# Sequence changes in a minibinder against CyaY

The target is the iron-sulfur cluster assembly protein CyaY from Moritella.

Target sequence: MTDSEFHQQVDELLISFEEIIDDSDVELDYENSNSILTLYCRDGSQIILNKQTPLHQIWVATKTNGHHFELIHDVWVDNRTQQVLSAVLTDAVKNQGGENVSF

Starting binder sequence: SRAEIEARIKGHLDEMIKLKAQLIAVVGAGKASPKGKPNPAQKAEVKAIKKEFLENAREIYKLTADPAVMQAVQQLLDQFRAILKSQ

In silico complex, binder last:
């Protein structure tokens, strides 16, 4: 995977997350600035997603954990825990604010 | 075909440029109000423009990973988001 293909994949994915939030009934504030997607959770904590281009990874910081996701067979998977990005994000939003958003 | 894909990409880029201009106009109109803050109707219009802008960006990502196109899309996204933050 080239760096350009990595950016294409991740930027499309982050936009899809923004659209899911925007189309939902939940009031989950977020900001995407300088390719960093920040979710502002109801408990006052944040979830931060950013690109690590040299590693072709998405790094996600939740209130309790840091995750390093790699693209494995079209699925973003944490290289340590084998957790799937969409599930981690769904669970983190639920845990940090009681909001149900299916990513 | 390649020519059809290139035409679709150009169409989406042209639409993104148009939507950015529409956003500038909507944000500018809101700042002319006595409070300088967007009202509910303006907020809905901004949300609709943003939705359409992001959809066009996603359509381009489905069609190509060409670095020059990706750079053009990123520049438009950065400009669009900067306008959103200015309100």
């Amino acid at each position: 995977m080239t760096d350009s293909e990595f950016h294409q994949q991740v930027d499309e994915l982050l936009i899809s997350f923004e659209e899911i939030i925007d189309d939902s009934d939940v009031e989950l504030d977020y900001e995407n600035s300088n390719s960093i997607l920040t979710l502002y959770c109801r408990d006052g904590s944040q979830i931060i997603l950013n690109k690590q281009t040299p590693l072709h990874q998405i790094w996600v910081a939740t209130k309790t954990n840091g995750h390093h996701f790699e693209l494995i067979h079209d699925v973003w998977v944490d290289n340590r825990t084998q957790q799937v990005l969409s599930a981690v994000l769904t669970d983190a939003v639920k845990n940090q604010g009681g909001e149900n958003v299916s990513f | 075909s390649r020519a059809e894909i290139e035409a679709r990409i150009k169409g989406h880029l042209d639409e993104m440029i148009k939507l950015k201009a529409q956003l500038i106009a909507v944000v500018g109109a809101g700042k002319a109000s006595p409070k300088g803050k967007p009202n509910p109707a303006q907020k809905a219009e901004v949300k609709a423009i943003k939705k359409e802008f992001l959809e066009n960006a996603r359509e381009i990502y489905k069609l190509t990973a060409d670095p020059a196109v990706m750079q053009a899309v990123q520049q438009l996204l950065d400009q669009f988001r900067a306008i959103l933050k200015s309100q």

All structures and binding changes described here are computational predictions, not experimental observations.

## Round 1: R81->K

R81->K, in binder helix 3, is predicted to be strongly deleterious relative to the template, the best design so far. Arginine forms a salt bridge with target E18 and rests against target N32, whereas the lysine variant cannot be placed reliably on the target. Lysine keeps the charge, so the reach or flat shape of the guanidinium group probably matters. R81 stays.

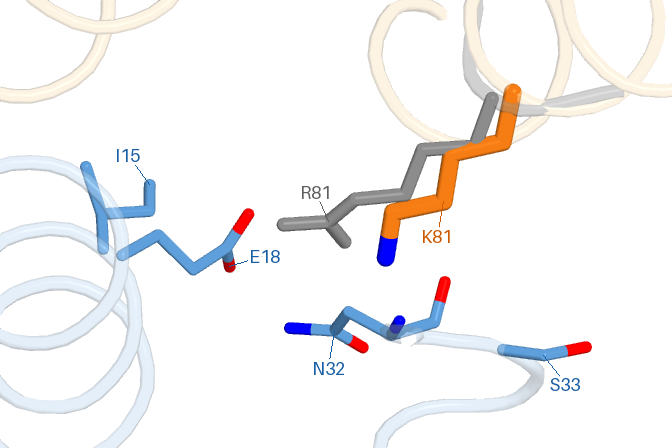
R81->K overlaid on the template pose, with the old side chain gray, the new one orange, and target I15, E18, N32 and S33 blue. Only one of the repeated predictions is pictured each time, with dashes for its possible hydrogen bonds; only those that persist from model to model count as bonds in the text.

## Round 2: K50->Y

Changing K50 in helix 2 to tyrosine gives a large predicted loss. Lysine hydrogen-bonds to target Y30, while the variant has no dependable binding arrangement. A rigid, neutral ring may be a poor substitute for a flexible cation on this acidic surface. The template keeps K50.

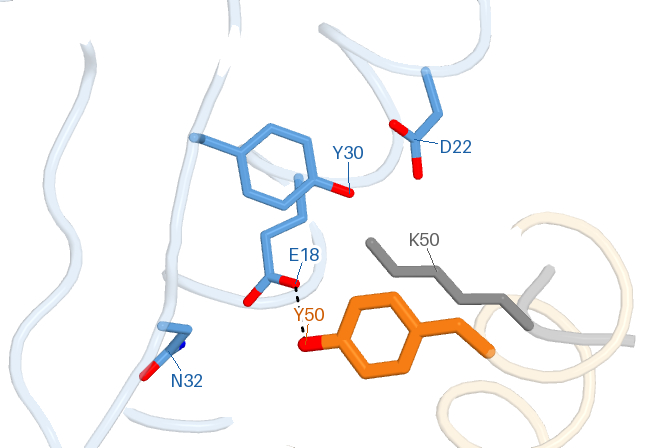
K50->Y beside target E18, D22, Y30 and N32.

## Round 3: R58->A

R58->A, in helix 2, is predicted to destabilize the complex severely. Arginine pairs with target E12 and E19 and lies against target I15 and S16. Alanine offers neither the charge nor the long packing surface, which likely explains why the variant's position on the target is uncertain. The change is dropped.

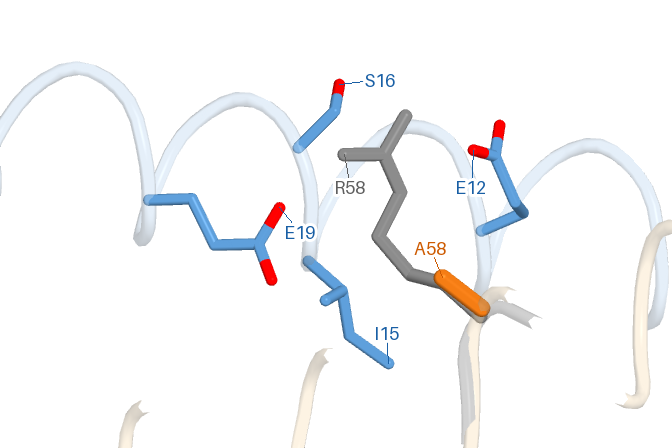
R58->A overlaid on the template pose, with target E12, I15, S16 and E19.

## Round 4: K50->E + Y61->H + R81->N

Together, these changes are computed to be highly unfavorable. In the template, K50 bonds to target Y30 and R81 pairs with target E18. Y61, in helix 2, contacts target Q8, D11, E12 and I15, and its backbone hydrogen-bonds to that Q8.

The variant yields no reliable complex. Lost positive charge and a smaller ring at 61 could both contribute, but their effects cannot be separated. None of the changes is kept.

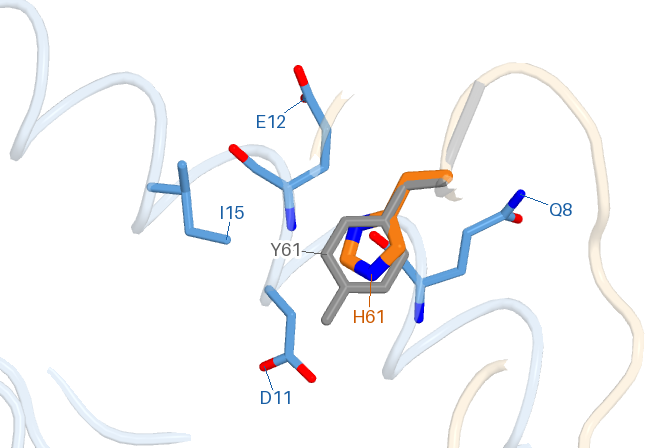
Y61->H overlaid on the template pose, with target Q8, D11, E12 and I15.

## Round 5: M70->Q

M70->Q, in helix 3, is predicted to be beneficial. Methionine leans on target Q8, whereas glutamine hydrogen-bonds to the backbone of target S4. An amide plausibly suits this polar patch better than a thioether.

Nearby packing shifts too: binder K62 gains contact with target E12 and binder A65 with target S4, while binder Y61 and L77 lose their packing against target Q8 and I15, respectively. This variant becomes the template.

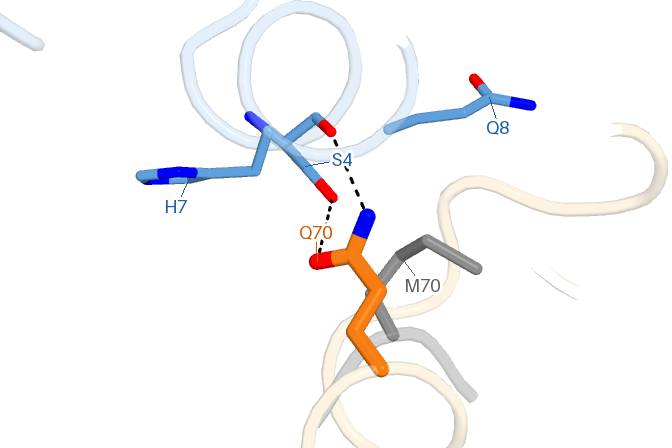
M70->Q with target S4, H7 and Q8.

## Round 6: A32->Q

A32->Q, in helix 1, is predicted to be neutral. Neither residue makes a lasting contact with the target, so the added amide apparently has no partner there. A32 stays.

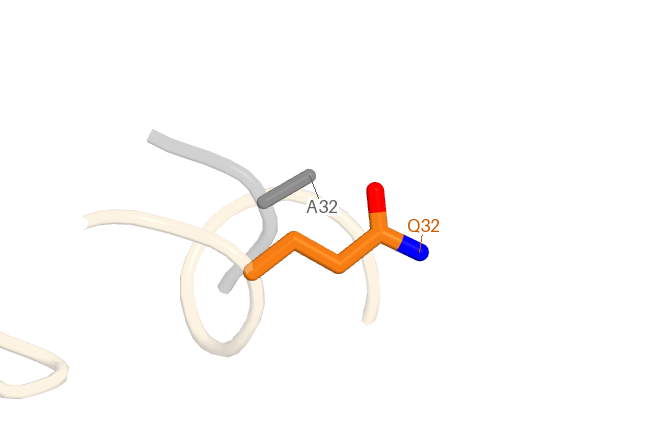
A32->Q, with no target residue near enough to draw.

## Round 7: E55->A

Replacing E55 in helix 2 with alanine gives a large predicted gain. The backbone of E55 hydrogen-bonds to target E19, and alanine only grazes that residue, so the contacts alone do not explain the gain. A reasonable inference is that removing a carboxylate beside target E19 relieves charge repulsion. A55 joins Q70 in the template.

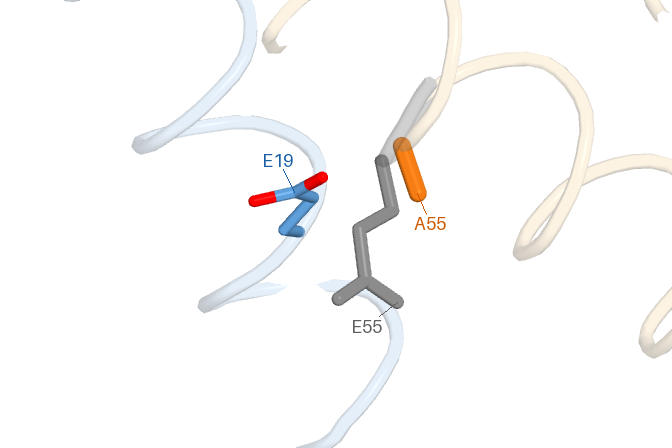
E55->A next to target E19.

## Round 8: K35->N

The loop change K35->N leaves predicted binding about the same. Neither side chain engages the target steadily, suggesting that this positive charge is too remote to matter much. The change is not carried forward.

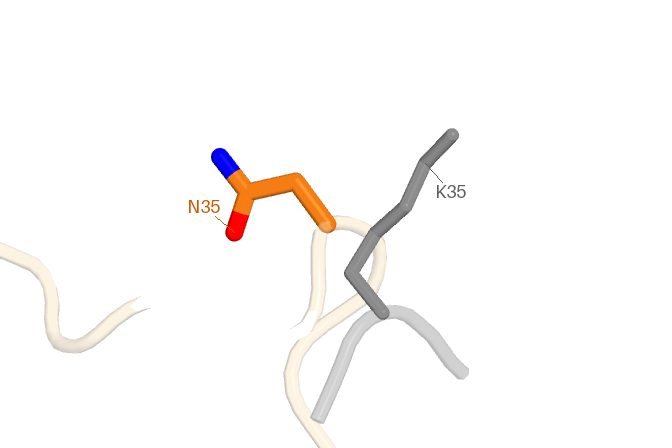
K35->N, with no target residue within drawing range.

## Round 9: I9->V

I9->V, in helix 1, is computed to be neutral. Both residues lack persistent target contacts, and the binder seems to tolerate the slightly smaller side chain. The template is unchanged.

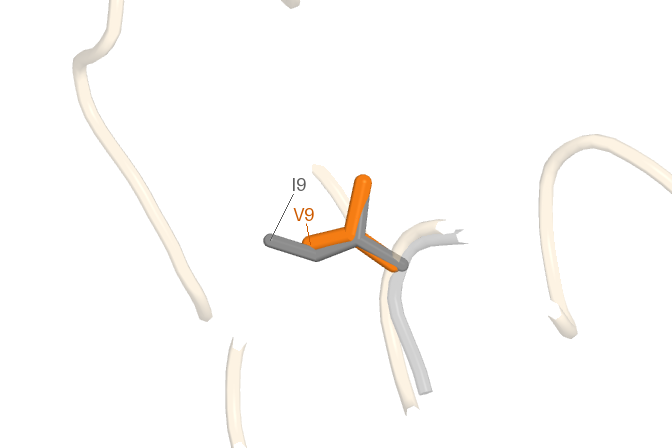
I9->V, with no target residue close enough to show.

## Round 10: K50->P

K50->P is predicted to be severely deleterious. In the current template, K50 forms a salt bridge with target D22 as well as its hydrogen bond to target Y30. With proline, no trustworthy placement emerges. Proline removes the charged amine and, lacking a backbone NH, may also distort helix 2. Lysine is retained.

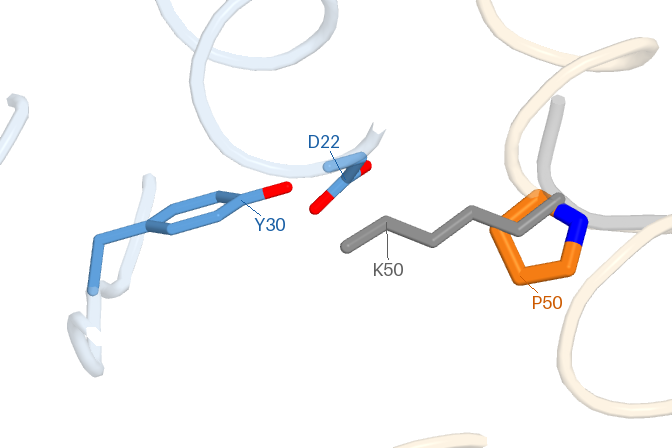
K50->P overlaid on the template pose, with target D22 and Y30.

## Round 11: K50->W + A55->L + D78->E

This combination produces a large predicted loss. W50 hydrogen-bonds to target D22 and Y30, but lysine's salt bridge to that aspartate is gone. L55 only brushes target E19, and E78 in helix 3 only brushes target N34, as their predecessors do.

Losing the charge at 50 would fit the other rounds at that position, although bulk at 55 or the longer acid at 78 could also contribute. All three changes are discarded.

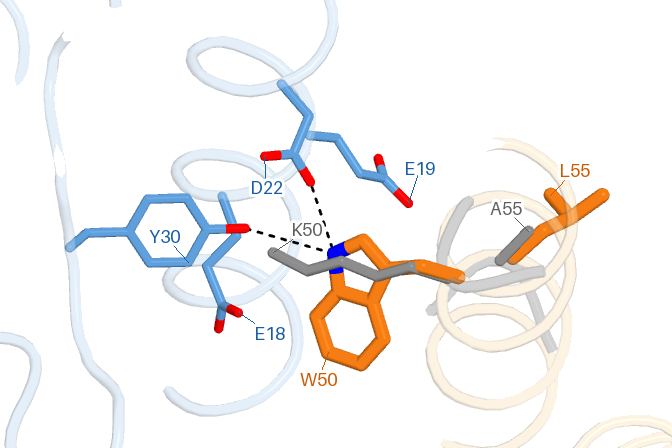
K50->W + A55->L with target E18, E19, D22 and Y30.

## Round 12: A65->P

A65->P, in the loop between helices 2 and 3, brings no clear predicted gain or loss. Proline preserves alanine's packing against target S4, E5 and Q8 and adds a hydrogen bond from its backbone to target S4. The loop appears to accommodate the ring, but the extra bond brings no evident benefit. A65 stays.

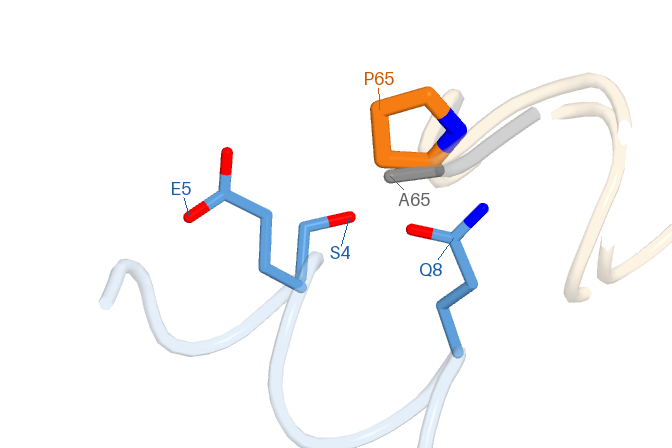
A65->P with target S4, E5 and Q8.

## Round 13: A32->Q

Tried on the template that now carries A55, A32->Q is again predicted to be neutral. Position 32 still has no stable target contact with either side chain, and alanine remains.

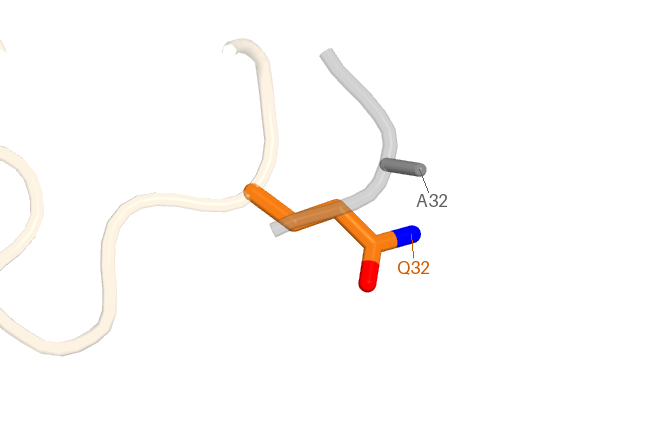
A32->Q with the old binder overlaid on the new pose and no target residue near enough to draw.

## Round 14: I9->V + D78->S + I83->V

These changes together are predicted to stabilize the complex. Position 9 in helix 1 and position 83 in helix 3 have no lasting target contact before or after, and serine gives up the marginal contact of D78 with target N34. Elsewhere, binder Q74 gains a hydrogen bond to target D11.

Removing a negative charge may help against this acidic target, or the smaller side chains may let helix 3 settle differently. I9->V alone is predicted to be neutral in round 9, and the other two are not isolated, so the credit belongs to the set. All three enter the template.

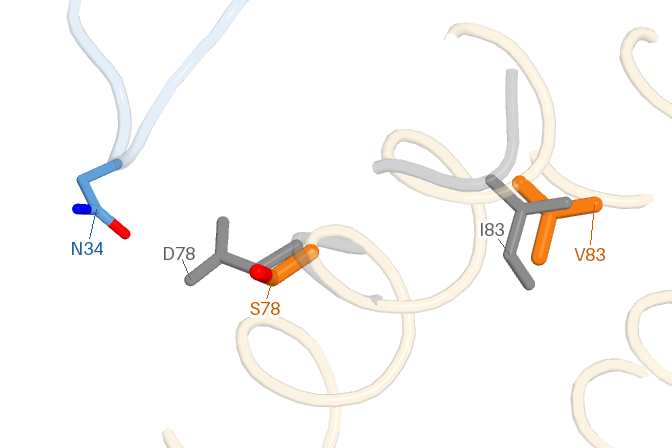
D78->S + I83->V with target N34.

## Round 15: Q70->S

Q70->S is computed to be strongly unfavorable. Glutamine hydrogen-bonds to the backbone of target S4, while serine only skims target S4 and Q8, probably because it is too short to make that bond.

Binder R58 and K62 also lose packing against target E12, as does binder Y61 against target I15. New contacts from binder Y61 to target Q8 and D11, and from binder K47 to target D22, apparently do not compensate. Q70 is kept.

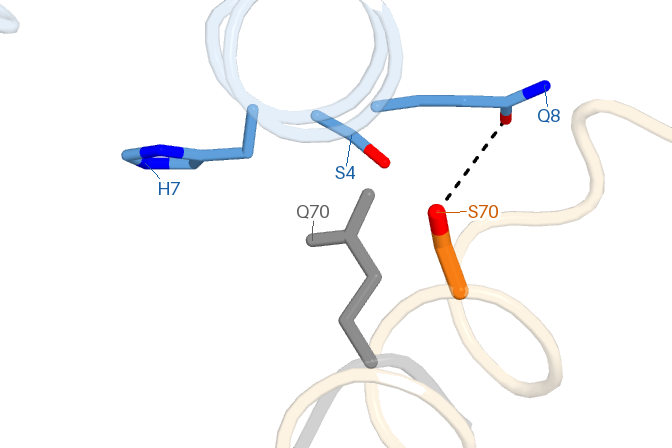
Q70->S with target S4, H7 and Q8.

## Round 16: L54->T

L54->T, in helix 2, is predicted to be deleterious. Leucine sits against target I15 and E19, whereas threonine keeps the former contact and hydrogen-bonds to the latter. Binder K47 and K50 gain salt bridges to target D23 and E18, respectively, and binder Y61 trades its backbone bond to target Q8 for packing.

However, binder R58 no longer lies against target I15 and S16. The added polar contacts seem not to repay the poorer packing around target I15. L54 stays.

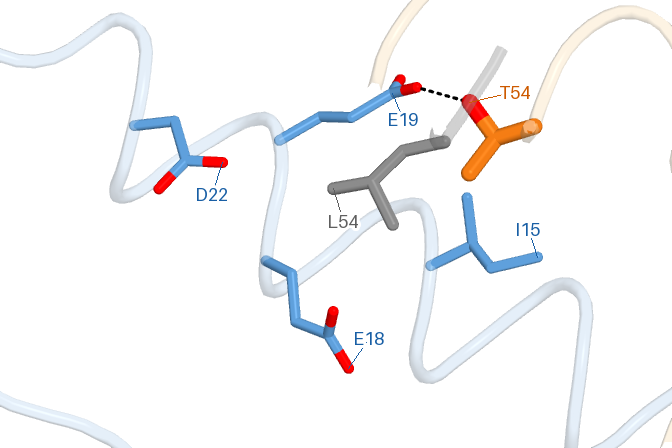
L54->T with target I15, E18, E19 and D22.

## Round 17: L54->A

Shortening L54 to alanine is predicted to destabilize the complex. Alanine hardly reaches target I15 and E19. Binder R58 and Y61 both lose their packing on target I15, and R58 also leaves target S16, although binder K47 picks up target D23 and binder Y61 settles against target Q8.

As with threonine, this suggests that leucine's nonpolar bulk organizes the cluster around target I15. The change is dropped.

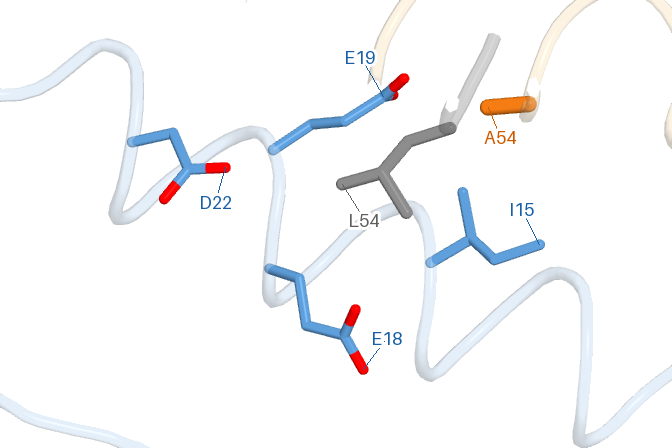
L54->A with target I15, E18, E19 and D22.

## Round 18: L63->I

L63->I, at the end of helix 2, is computed to be neutral. Both isomers make only glancing contact with target Q8, so moving the branch point probably matters little to the interface. L63 is retained.

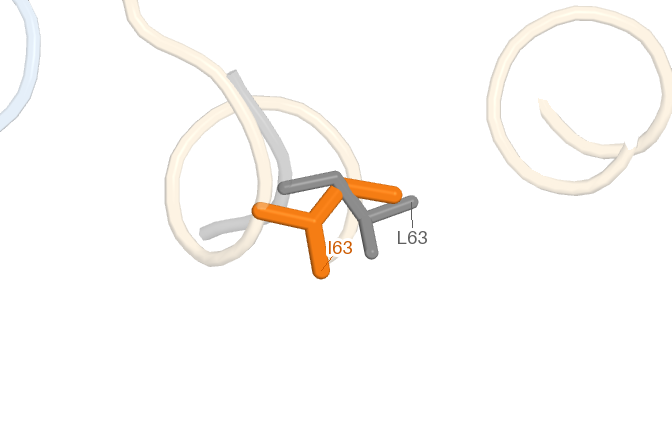
L63->I, with no target residue close enough to draw.

## The final design

The best design is the template from round 14, carrying I9->V + E55->A + M70->Q + D78->S + I83->V. It shows a large predicted gain over the start, and its interface is modelled with confidence.

Final binder sequence: SRAEIEARVKGHLDEMIKLKAQLIAVVGAGKASPKGKPNPAQKAEVKAIKKEFLANAREIYKLTADPAVQQAVQQLLSQFRAVLKSQ

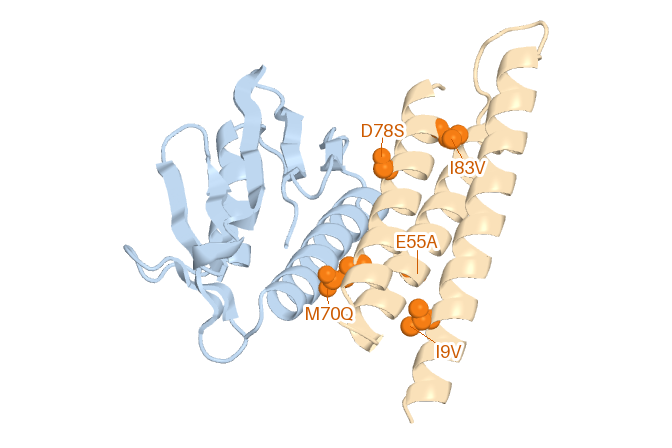
The whole final complex, with the target pale blue, the binder pale orange, and side chains that differ from the start as orange spheres.

## What this target wants from a binder

The predictions favor long, positively charged side chains facing the target's acidic surface. Binder K50 engages target D22 and Y30, binder R58 pairs with target E12 and E19, and binder R81 pairs with target E18, where even lysine is a poor substitute. Binder K51 and K85 add salt bridges to target D23 and E31, though neither position is varied.

Amid these charges, the models favor nonpolar cover for target I15, supplied by binder L54, Y61, L77 and the stem of R58. Leucine is preferred over smaller residues at 54. At 70, glutamine is preferred over methionine or serine, apparently because it is both polar and long enough to bond to the backbone of target S4.

The predictions argue against an acid at binder position 55, where alanine is much more favorable, and against replacing K50, R58 or R81 or shortening L54 or Q70. The single changes tried at binder positions 9, 32, 35, 63 and 65 make little predicted difference.